The binder, a nanobody (VHH), covers a largely helical surface of a bacterial Clp ATPase C-terminal domain-containing protein, together with neighboring strand and loop residues. Charged side chains are interspersed there with prolines and phenylalanines.

Target sequence: MDDTVLFKPLTLADIKKIVELQLALLRARLADRHITLDLTDAAKEHIAREGYDPVYGARPLKRFLQRAVETPLSRQLISGEVTDHSRVTVEFKKGELLFETKAAKK

Starting nanobody: QVQLQESGGGLVQPGGSLRLSCAASGFTSGFSRMSWVRQAPGEGREWVSSIGWNSGYPYYADSVKGRFTIARDNVKNTLYLLMDSLKSDDTAVYYCARYVYSDGEPPTRYWGQGTQVTVSS

Predicted complex (target, then binder):
Amino acid sequence: MDDTVLFKPLTLADIKKIVELQLALLRARLADRHITLDLTDAAKEHIAREGYDPVYGARPLKRFLQRAVETPLSRQLISGEVTDHSRVTVEFKKGELLFETKAAKK
Amino acid sequence: QVQLQESGGGLVQPGGSLRLSCAASGFTSGFSRMSWVRQAPGEGREWVSSIGWNSGYPYYADSVKGRFTIARDNVKNTLYLLMDSLKSDDTAVYYCARYVYSDGEPPTRYWGQGTQVTVSS
């Protein structure tokens, strides 16, 4: 047998890669507004831990990202807290996902 | 309909232990996170610990690492805080909080009424 493993448990690193794939669609939509979305490693770890289900795989992860990242960000866009050409960083501090936004200069 | 009720507080000597409980009711299934937050007299609220409801993965403030243990029981919908090696600085009202993620709505945070922990010789 070569290096192929039939079904090994997904590691946190594997789940974080799935988080990146799910974020790619959101980033593509934000790129039209020149908005950059960055997540810290701690934020990605938290999302991976909370959104992955051993039975349902990545399906709950997409829903968790929608509720935990997309919805708050959409509200900030509507309110004007996030504008075009902004950089949004999602951090995980004190048990919470926090959004830090730096608007483009001028 | 949504309720959080803390219990297990009390008076304890320095070096002692307590277990706090927080019974949750009226919450639907879904993504949530539960936390312990404390408030000493004349101070603002201080985050103590959090646990993801699905994952069971714990997070701690530096001030309590190694002394406190957060746990949850999904069957009983109960959050726990096991406090060891208590110090006078741990004297506070301890609140249970639940942060709920919903479709199309801002995340909502719910608070309990608090339970008093007093560490005094």

Numbering is sequential along each chain and follows no antibody scheme. Initially, the binder's CDR1 and CDR3 loops lie against the target's helical stretch from Pro60 to Arg75 and also reach Glu96, while CDR2 meets target His46, Arg49, Glu50 and Phe92. All structures and binding effects described here, however plausible, are computed rather than measured. Each design is compared with the parent sequence, the best one up to that point.

## Design 1

Three binder substitutions come together: phenylalanine 31 to threonine and arginine 33 to lysine in CDR1, and glycine 104 to tyrosine in CDR3. Phe31 rests against target Pro60, Arg63, Phe64 and Arg67, Arg33 contacts target Gly95 and Glu96, and Gly104 grazes target Thr71.

The result is a large predicted loss. No reliable binding geometry emerges, so the cause is uncertain, although threonine probably cannot cover the same surface as a phenyl ring.

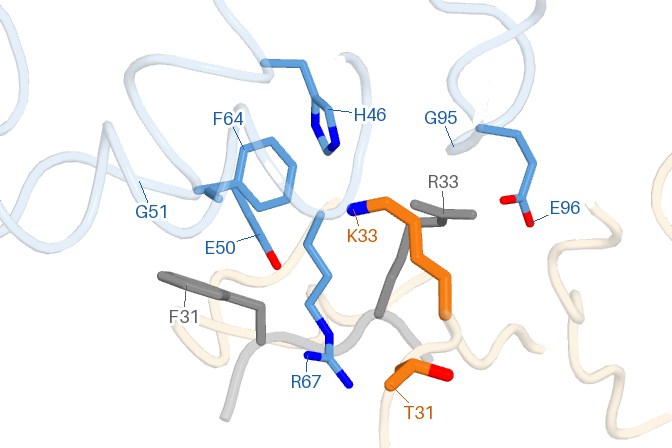
Binder arginine 33 to lysine and phenylalanine 31 to threonine, with old side chains gray, new ones orange and target residues, including Phe64, Arg67, Gly95 and Glu96, blue. The close-ups each come from a single predicted structure, whose polar contacts are dashed; some don't hold up in repeat predictions, and the text doesn't count them.

## Design 2

In CDR3, the substitutions are serine 102 to tyrosine and proline 106 to leucine. Ser102 only brushes target Arg67, and Pro106 lies against target Arg75.

The pair is expected to help, and both enter the parent sequence. Leu106 reaches target Pro72 as well as Arg75, Tyr102 remains peripheral, and binder Asp103 loses its salt bridge to target Arg67. Leucine's broader nonpolar contact is a plausible explanation, but neither substitution is tested alone.

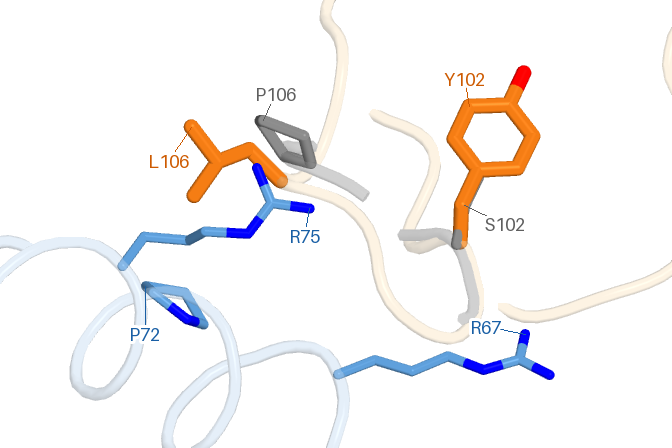
Proline 106 to leucine and serine 102 to tyrosine, with target Arg67, Pro72 and Arg75.

## Design 3

This design changes binder phenylalanine 31 to isoleucine, tyrosine 102 to phenylalanine and glutamate 105 to asparagine. Phe31 occupies the patch around target Phe64, whereas Tyr102 skims target Arg67, and Glu105 target Thr71 and Arg75.

A large loss is predicted, and the nanobody cannot be placed with confidence. Removing the ring at position 31 is the likeliest cause, since the other two residues make little contact.

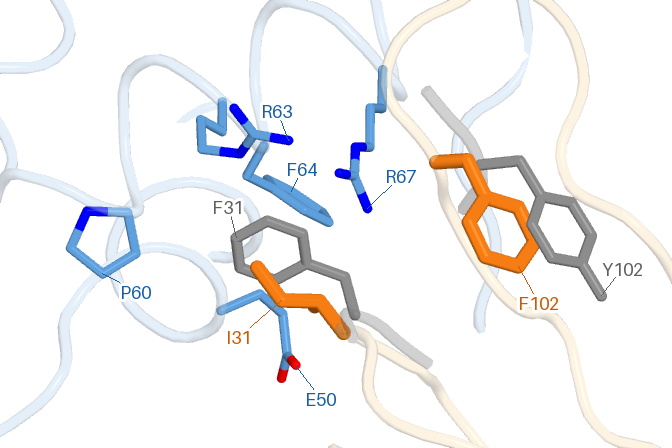
Phenylalanine 31 to isoleucine and tyrosine 102 to phenylalanine, overlaid on the parent pose near target Pro60, Arg63, Phe64 and Arg67.

## Design 4

The sole substitution is tyrosine 57 to glutamate in CDR2, where the tyrosine leans on target Arg49.

It is expected to hurt badly, and the modelled complex becomes unreliable. Although glutamate complements arginine's charge, the broad aromatic face apparently serves this site better.

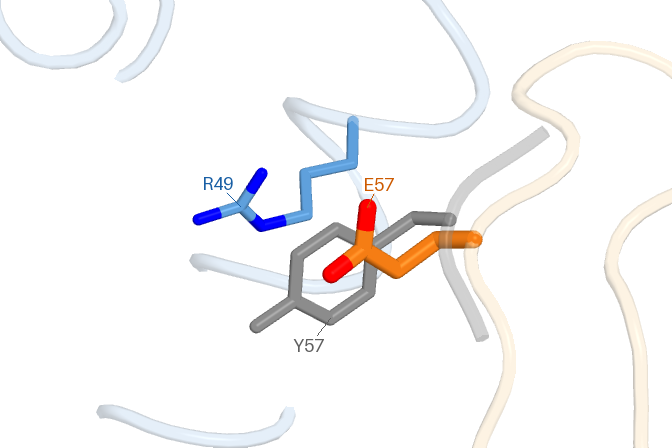
Tyrosine 57 to glutamate beside target Arg49.

## Design 5

Glycine 30 to aspartate alters a CDR1 position with no persistent target contact.

Predicted binding is essentially unchanged, and the parent sequence keeps glycine. Asp30 does form a salt bridge with target Arg63, but the cost of stripping water from the charges may cancel the benefit.

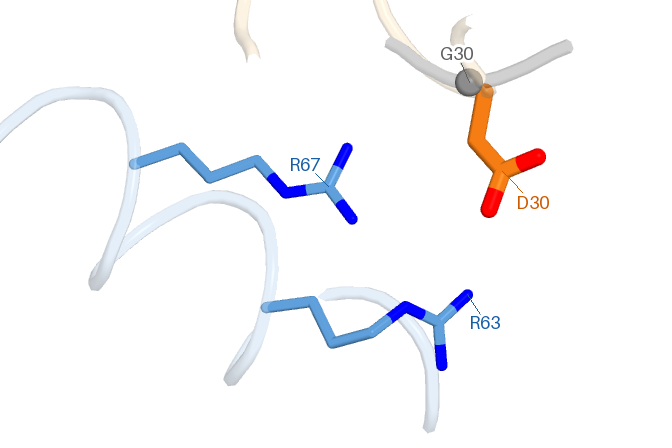
Glycine 30 to aspartate, with target Arg63 and Arg67.

## Design 6

Here binder phenylalanine 31 to tyrosine accompanies asparagine 54 to tyrosine and tyrosine 57 to glutamine. Phe31 covers the target's Phe64 patch, Asn54 in CDR2 hydrogen-bonds to the backbone of target Tyr52, and Tyr57 meets target Arg49.

The combination gives a large predicted loss, with no trustworthy pose. Disturbing two aromatic contacts could account for it, as could the added bulk at position 54.

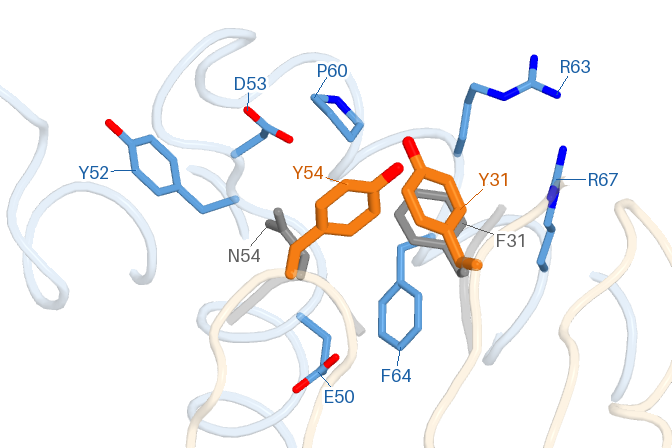
Phenylalanine 31 to tyrosine and asparagine 54 to tyrosine, superimposed on the parent pose with target Glu50, Tyr52, Pro60 and Phe64.

## Design 7

The binder substitutions are asparagine 54 to leucine, tyrosine 102 to serine and glycine 104 to aspartate. Asn54 bonds to the target backbone at Tyr52, Tyr102 lightly contacts target Arg67, and the Gly104 backbone hydrogen-bonds to target Arg75.

Together they are expected to hurt considerably. Leu54 finds no stable partner, Ser102 and Asp104 make only glancing contacts, and binder Pro107 leaves target Pro72. The missing hydrogen bonds and packing probably outweigh a restored salt bridge from binder Asp103 to target Arg67.

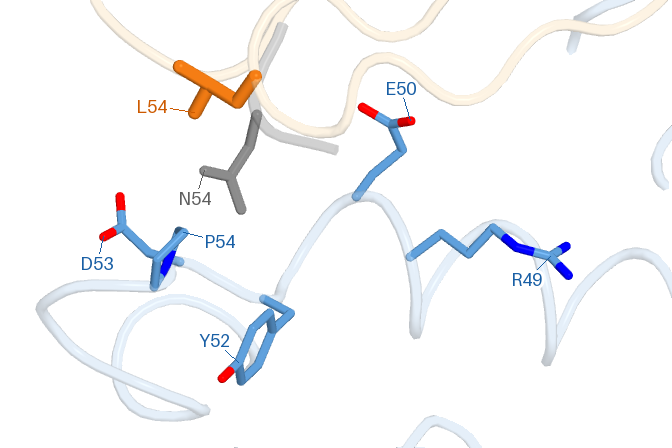
Asparagine 54 to leucine near target Glu50, Tyr52 and Asp53.

## Design 8

CDR2 receives serine 50 to arginine, serine 55 to threonine and tyrosine 57 to methionine. Binder Ser50 just reaches target Gly95. Ser55 and Tyr57 both lie against target Arg49, and Ser55 also hydrogen-bonds to target Glu50.

The predicted loss is large. With the binder's position unresolved, crowding by the larger residues and removal of the Tyr57 ring are both possible causes.

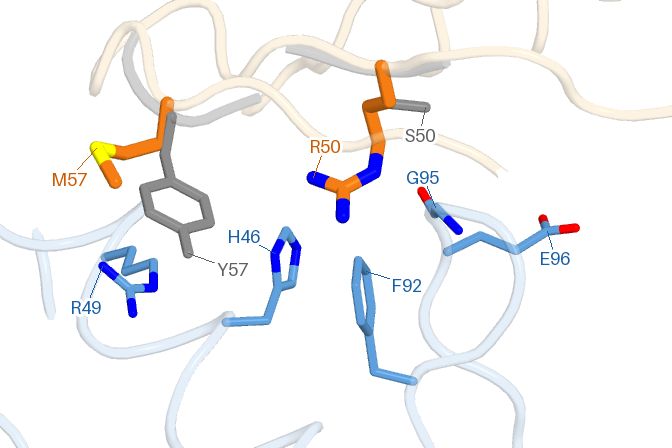
Serine 50 to arginine and tyrosine 57 to methionine, overlaid on the parent pose with target His46, Arg49, Phe92 and Gly95.

## Design 9

Tryptophan 53 to histidine replaces a CDR2 residue in marginal contact with target Glu50.

This is expected to hurt substantially. The His53 backbone hydrogen-bonds to Glu50, and binder Asp103 pairs with target Arg67. However, binder Phe31 loses target Arg63, and binder Tyr101 loses its backbone hydrogen bond to Arg67. Tryptophan may therefore support the neighboring loops despite making little contact itself.

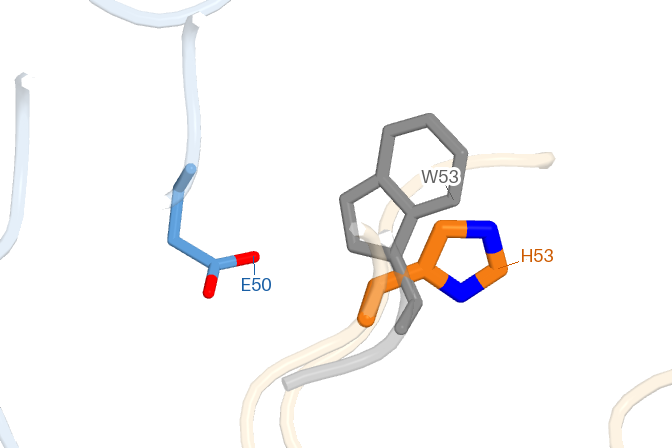
Tryptophan 53 to histidine beside target Glu50.

## Design 10

This design combines binder serine 55 to aspartate, aspartate 103 to arginine and arginine 109 to asparagine. Ser55 contacts target Arg49 and Glu50, while Asp103 and Arg109 form salt bridges with target Arg63 and Glu96, respectively.

A large predicted loss follows, without a dependable model of the complex. Electrostatics may be responsible: in the parent geometry, positions 55 and 103 would face like charges, and position 109 would forfeit its ion pair.

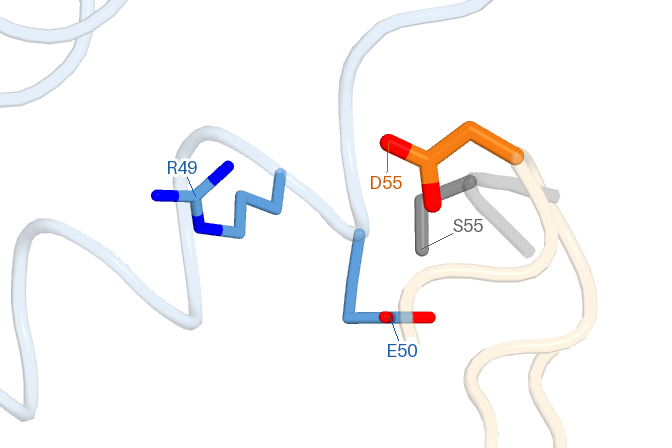
Serine 55 to aspartate, placed on the parent pose beside target Arg49 and Glu50.

## Design 11

The binder receives asparagine 54 to arginine, tyrosine 99 to arginine and arginine 109 to lysine. Asn54 bonds to the target backbone at Tyr52. In CDR3, Tyr99 has no lasting contact and Arg109 pairs with target Glu96.

The result is a large predicted gain, and all three are carried forward. Arg54 forms a salt bridge with target Asp53, hydrogen-bonds to target Glu50, and lies against Glu50 and Pro60. Arg99 and Lys109 both pair with Glu96, and binder Arg33 adds contacts to target His46 and Phe92. Matching two acidic sites with positive charge probably underlies the gain.

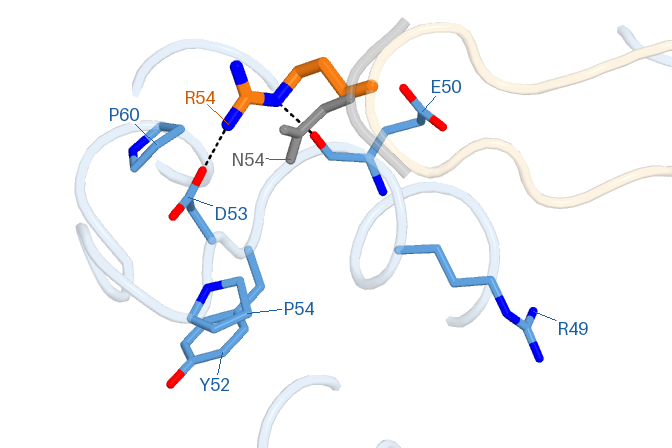
Asparagine 54 to arginine, with target Glu50, Tyr52, Asp53 and Pro60.

## Design 12

Binder tyrosine 57 to glutamate is combined with tyrosine 59 to leucine and glutamate 105 to histidine. Tyr57 rests on target Arg49, Tyr59 hydrogen-bonds to target His46 and abuts Phe92, and Glu105 grazes target Thr71.

These are expected to hurt severely. Glu57 makes a salt bridge with Arg49, Leu59 keeps only Phe92, and His105 stays marginal. Binder Arg33 trades its bonds to target His46 and Glu96 for one to Glu50. Consistent with design 4, an ion pair seems a poor replacement for Tyr57, though the lost hydrogen bonds may also matter.

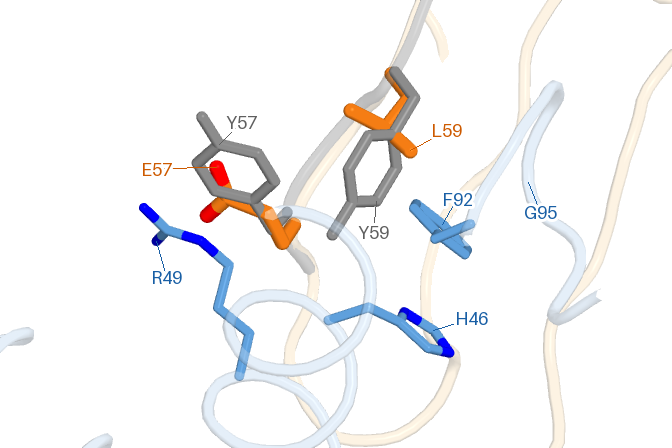
Tyrosine 59 to leucine and tyrosine 57 to glutamate, with target His46, Arg49 and Phe92.

## Design 13

The binder substitutions are tyrosine 57 to asparagine, tyrosine 59 to tryptophan and aspartate 103 to tyrosine. The two original tyrosines engage target Arg49, His46 and Phe92, while Asp103 now only brushes target Arg67.

The prediction is a large loss, with the binding geometry undetermined. Asparagine may be too small to cover Arg49, and tryptophan lacks tyrosine's hydroxyl for bonding to His46.

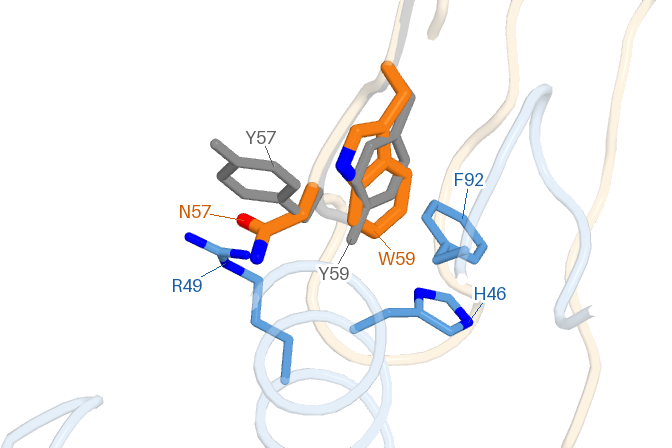
Tyrosine 59 to tryptophan and tyrosine 57 to asparagine, superimposed on the parent pose with target His46, Arg49 and Phe92.

## Design 14

Binder phenylalanine 31 to tyrosine is paired with arginine 99 to phenylalanine. Phe31 spans target Pro60, Arg63, Phe64 and Arg67, and Arg99 bridges to target Glu96.

The pair is expected to hurt greatly. Tyr31 misses Arg63, Phe99 has no consistent partner, and binder Arg33 and Tyr101 lose polar contacts. Both the added hydroxyl and the removed charge could contribute.

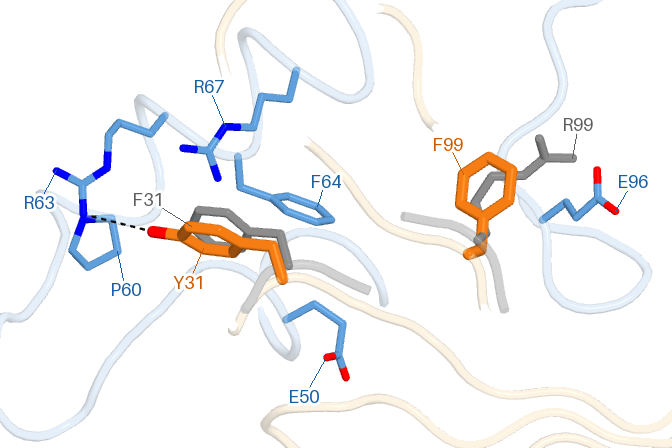
Phenylalanine 31 to tyrosine and arginine 99 to phenylalanine, with target Pro60, Arg63, Phe64, Arg67 and Glu96.

## Design 15

Arginine 54 to asparagine restores the starting residue where the binder's arginine engages target Glu50, Asp53 and Pro60.

The reversion gives a predicted loss. Asn54 holds no stable contact, and binder Arg33 and Tyr59 also lose interactions. This single substitution isolates a contribution from Arg54, probably through its reach and charge.

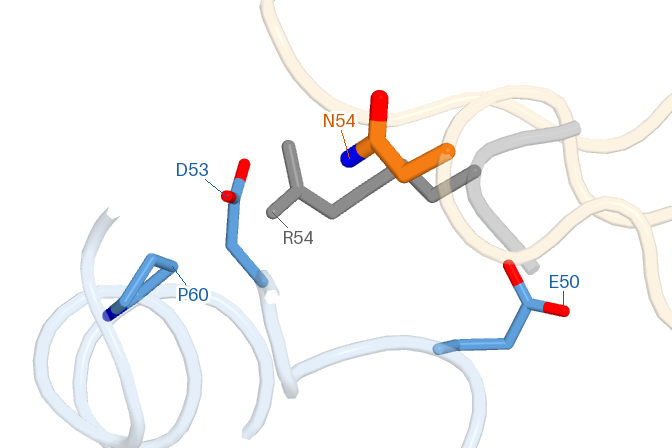
Arginine 54 to asparagine near target Glu50, Asp53 and Pro60.

## Design 16

This design changes binder arginine 33 to histidine, arginine 54 to leucine and leucine 106 to phenylalanine. Arg33 contacts target His46, Phe92, Gly95 and Glu96; Arg54 engages target Glu50, Asp53 and Pro60; and Leu106 covers target Pro72 and Arg75.

A large loss is predicted. His33 bonds to His46 and meets target Phe64, Phe106 keeps leucine's partners, and Leu54 merely skims the surface. Given design 15, removing Arg54 probably explains at least part of the loss.

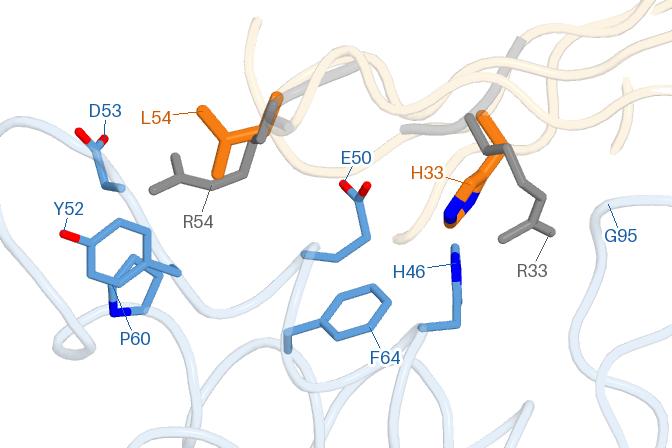
Arginine 33 to histidine and arginine 54 to leucine, with target His46, Glu50, Asp53 and Phe64.

## Design 17

Arginine 33 to threonine is made alone in CDR1. Arg33 hydrogen-bonds to target His46 and the Gly95 backbone, lies against Phe92, and forms a salt bridge with Glu96.

The substitution is expected to help and is retained. Thr33 keeps a hydrogen bond to His46 and contact with Gly95, although binder Trp47 no longer rests on Gly95. The reduced contacts do not explain the gain. Possibly the bulky arginine is redundant once binder Arg99 and Lys109 pair with Glu96.

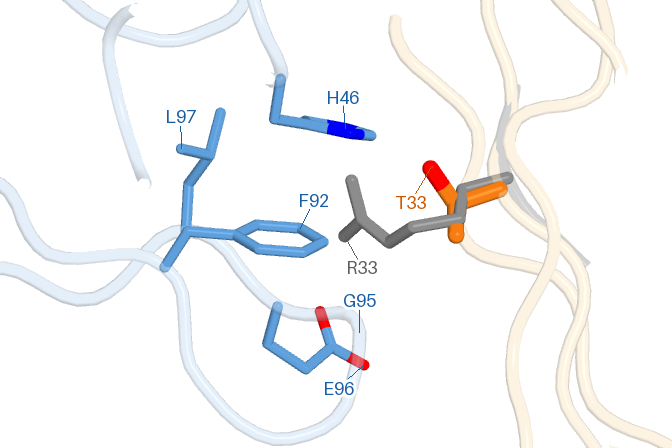
Arginine 33 to threonine, with target His46, Phe92, Gly95 and Glu96.

## The resulting interface

Design 17 is the best overall, with a large predicted gain over the start and a confidently modelled interface. It carries Tyr102 and Leu106 from design 2, Arg54, Arg99 and Lys109 from design 11, and Thr33.

Final nanobody: QVQLQESGGGLVQPGGSLRLSCAASGFTSGFSTMSWVRQAPGEGREWVSSIGWRSGYPYYADSVKGRFTIARDNVKNTLYLLMDSLKSDDTAVYYCARRVYYDGELPTKYWGQGTQVTVSS

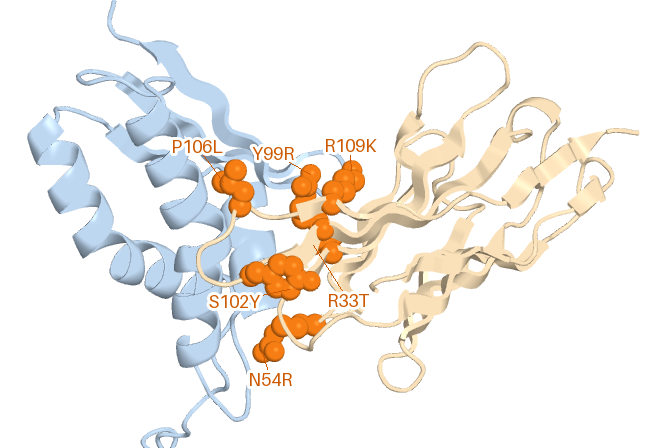
The whole final complex, with the target pale blue, the binder pale orange and side chains that differ from the start as orange spheres.

The predictions favor positive charge facing the target's acidic residues: binder Arg54 at target Glu50 and Asp53, and binder Arg99 and Lys109 at target Glu96. Of these, only Arg54 is tested individually. In that setting, a small polar threonine at binder position 33 is preferred to arginine beside target His46.

They also favor aromatic and nonpolar coverage: Phe31 and Tyr101 around target Phe64 and Arg67, Tyr57 on target Arg49, Tyr59 at target His46 and Phe92, and Leu106 with Pro107 on target Pro72. The best binder also keeps Trp53 and the small Ser55 beside target Glu50, and framework Trp47 against target Lys94.

The predictions argue against glutamate at binder position 57, histidine at 53 and a return to asparagine at 54. Replacing Phe31 or Tyr59 also looks unfavorable, although that evidence comes only from combined substitutions. An added salt bridge does not by itself ensure a predicted gain, particularly where it displaces an aromatic ring.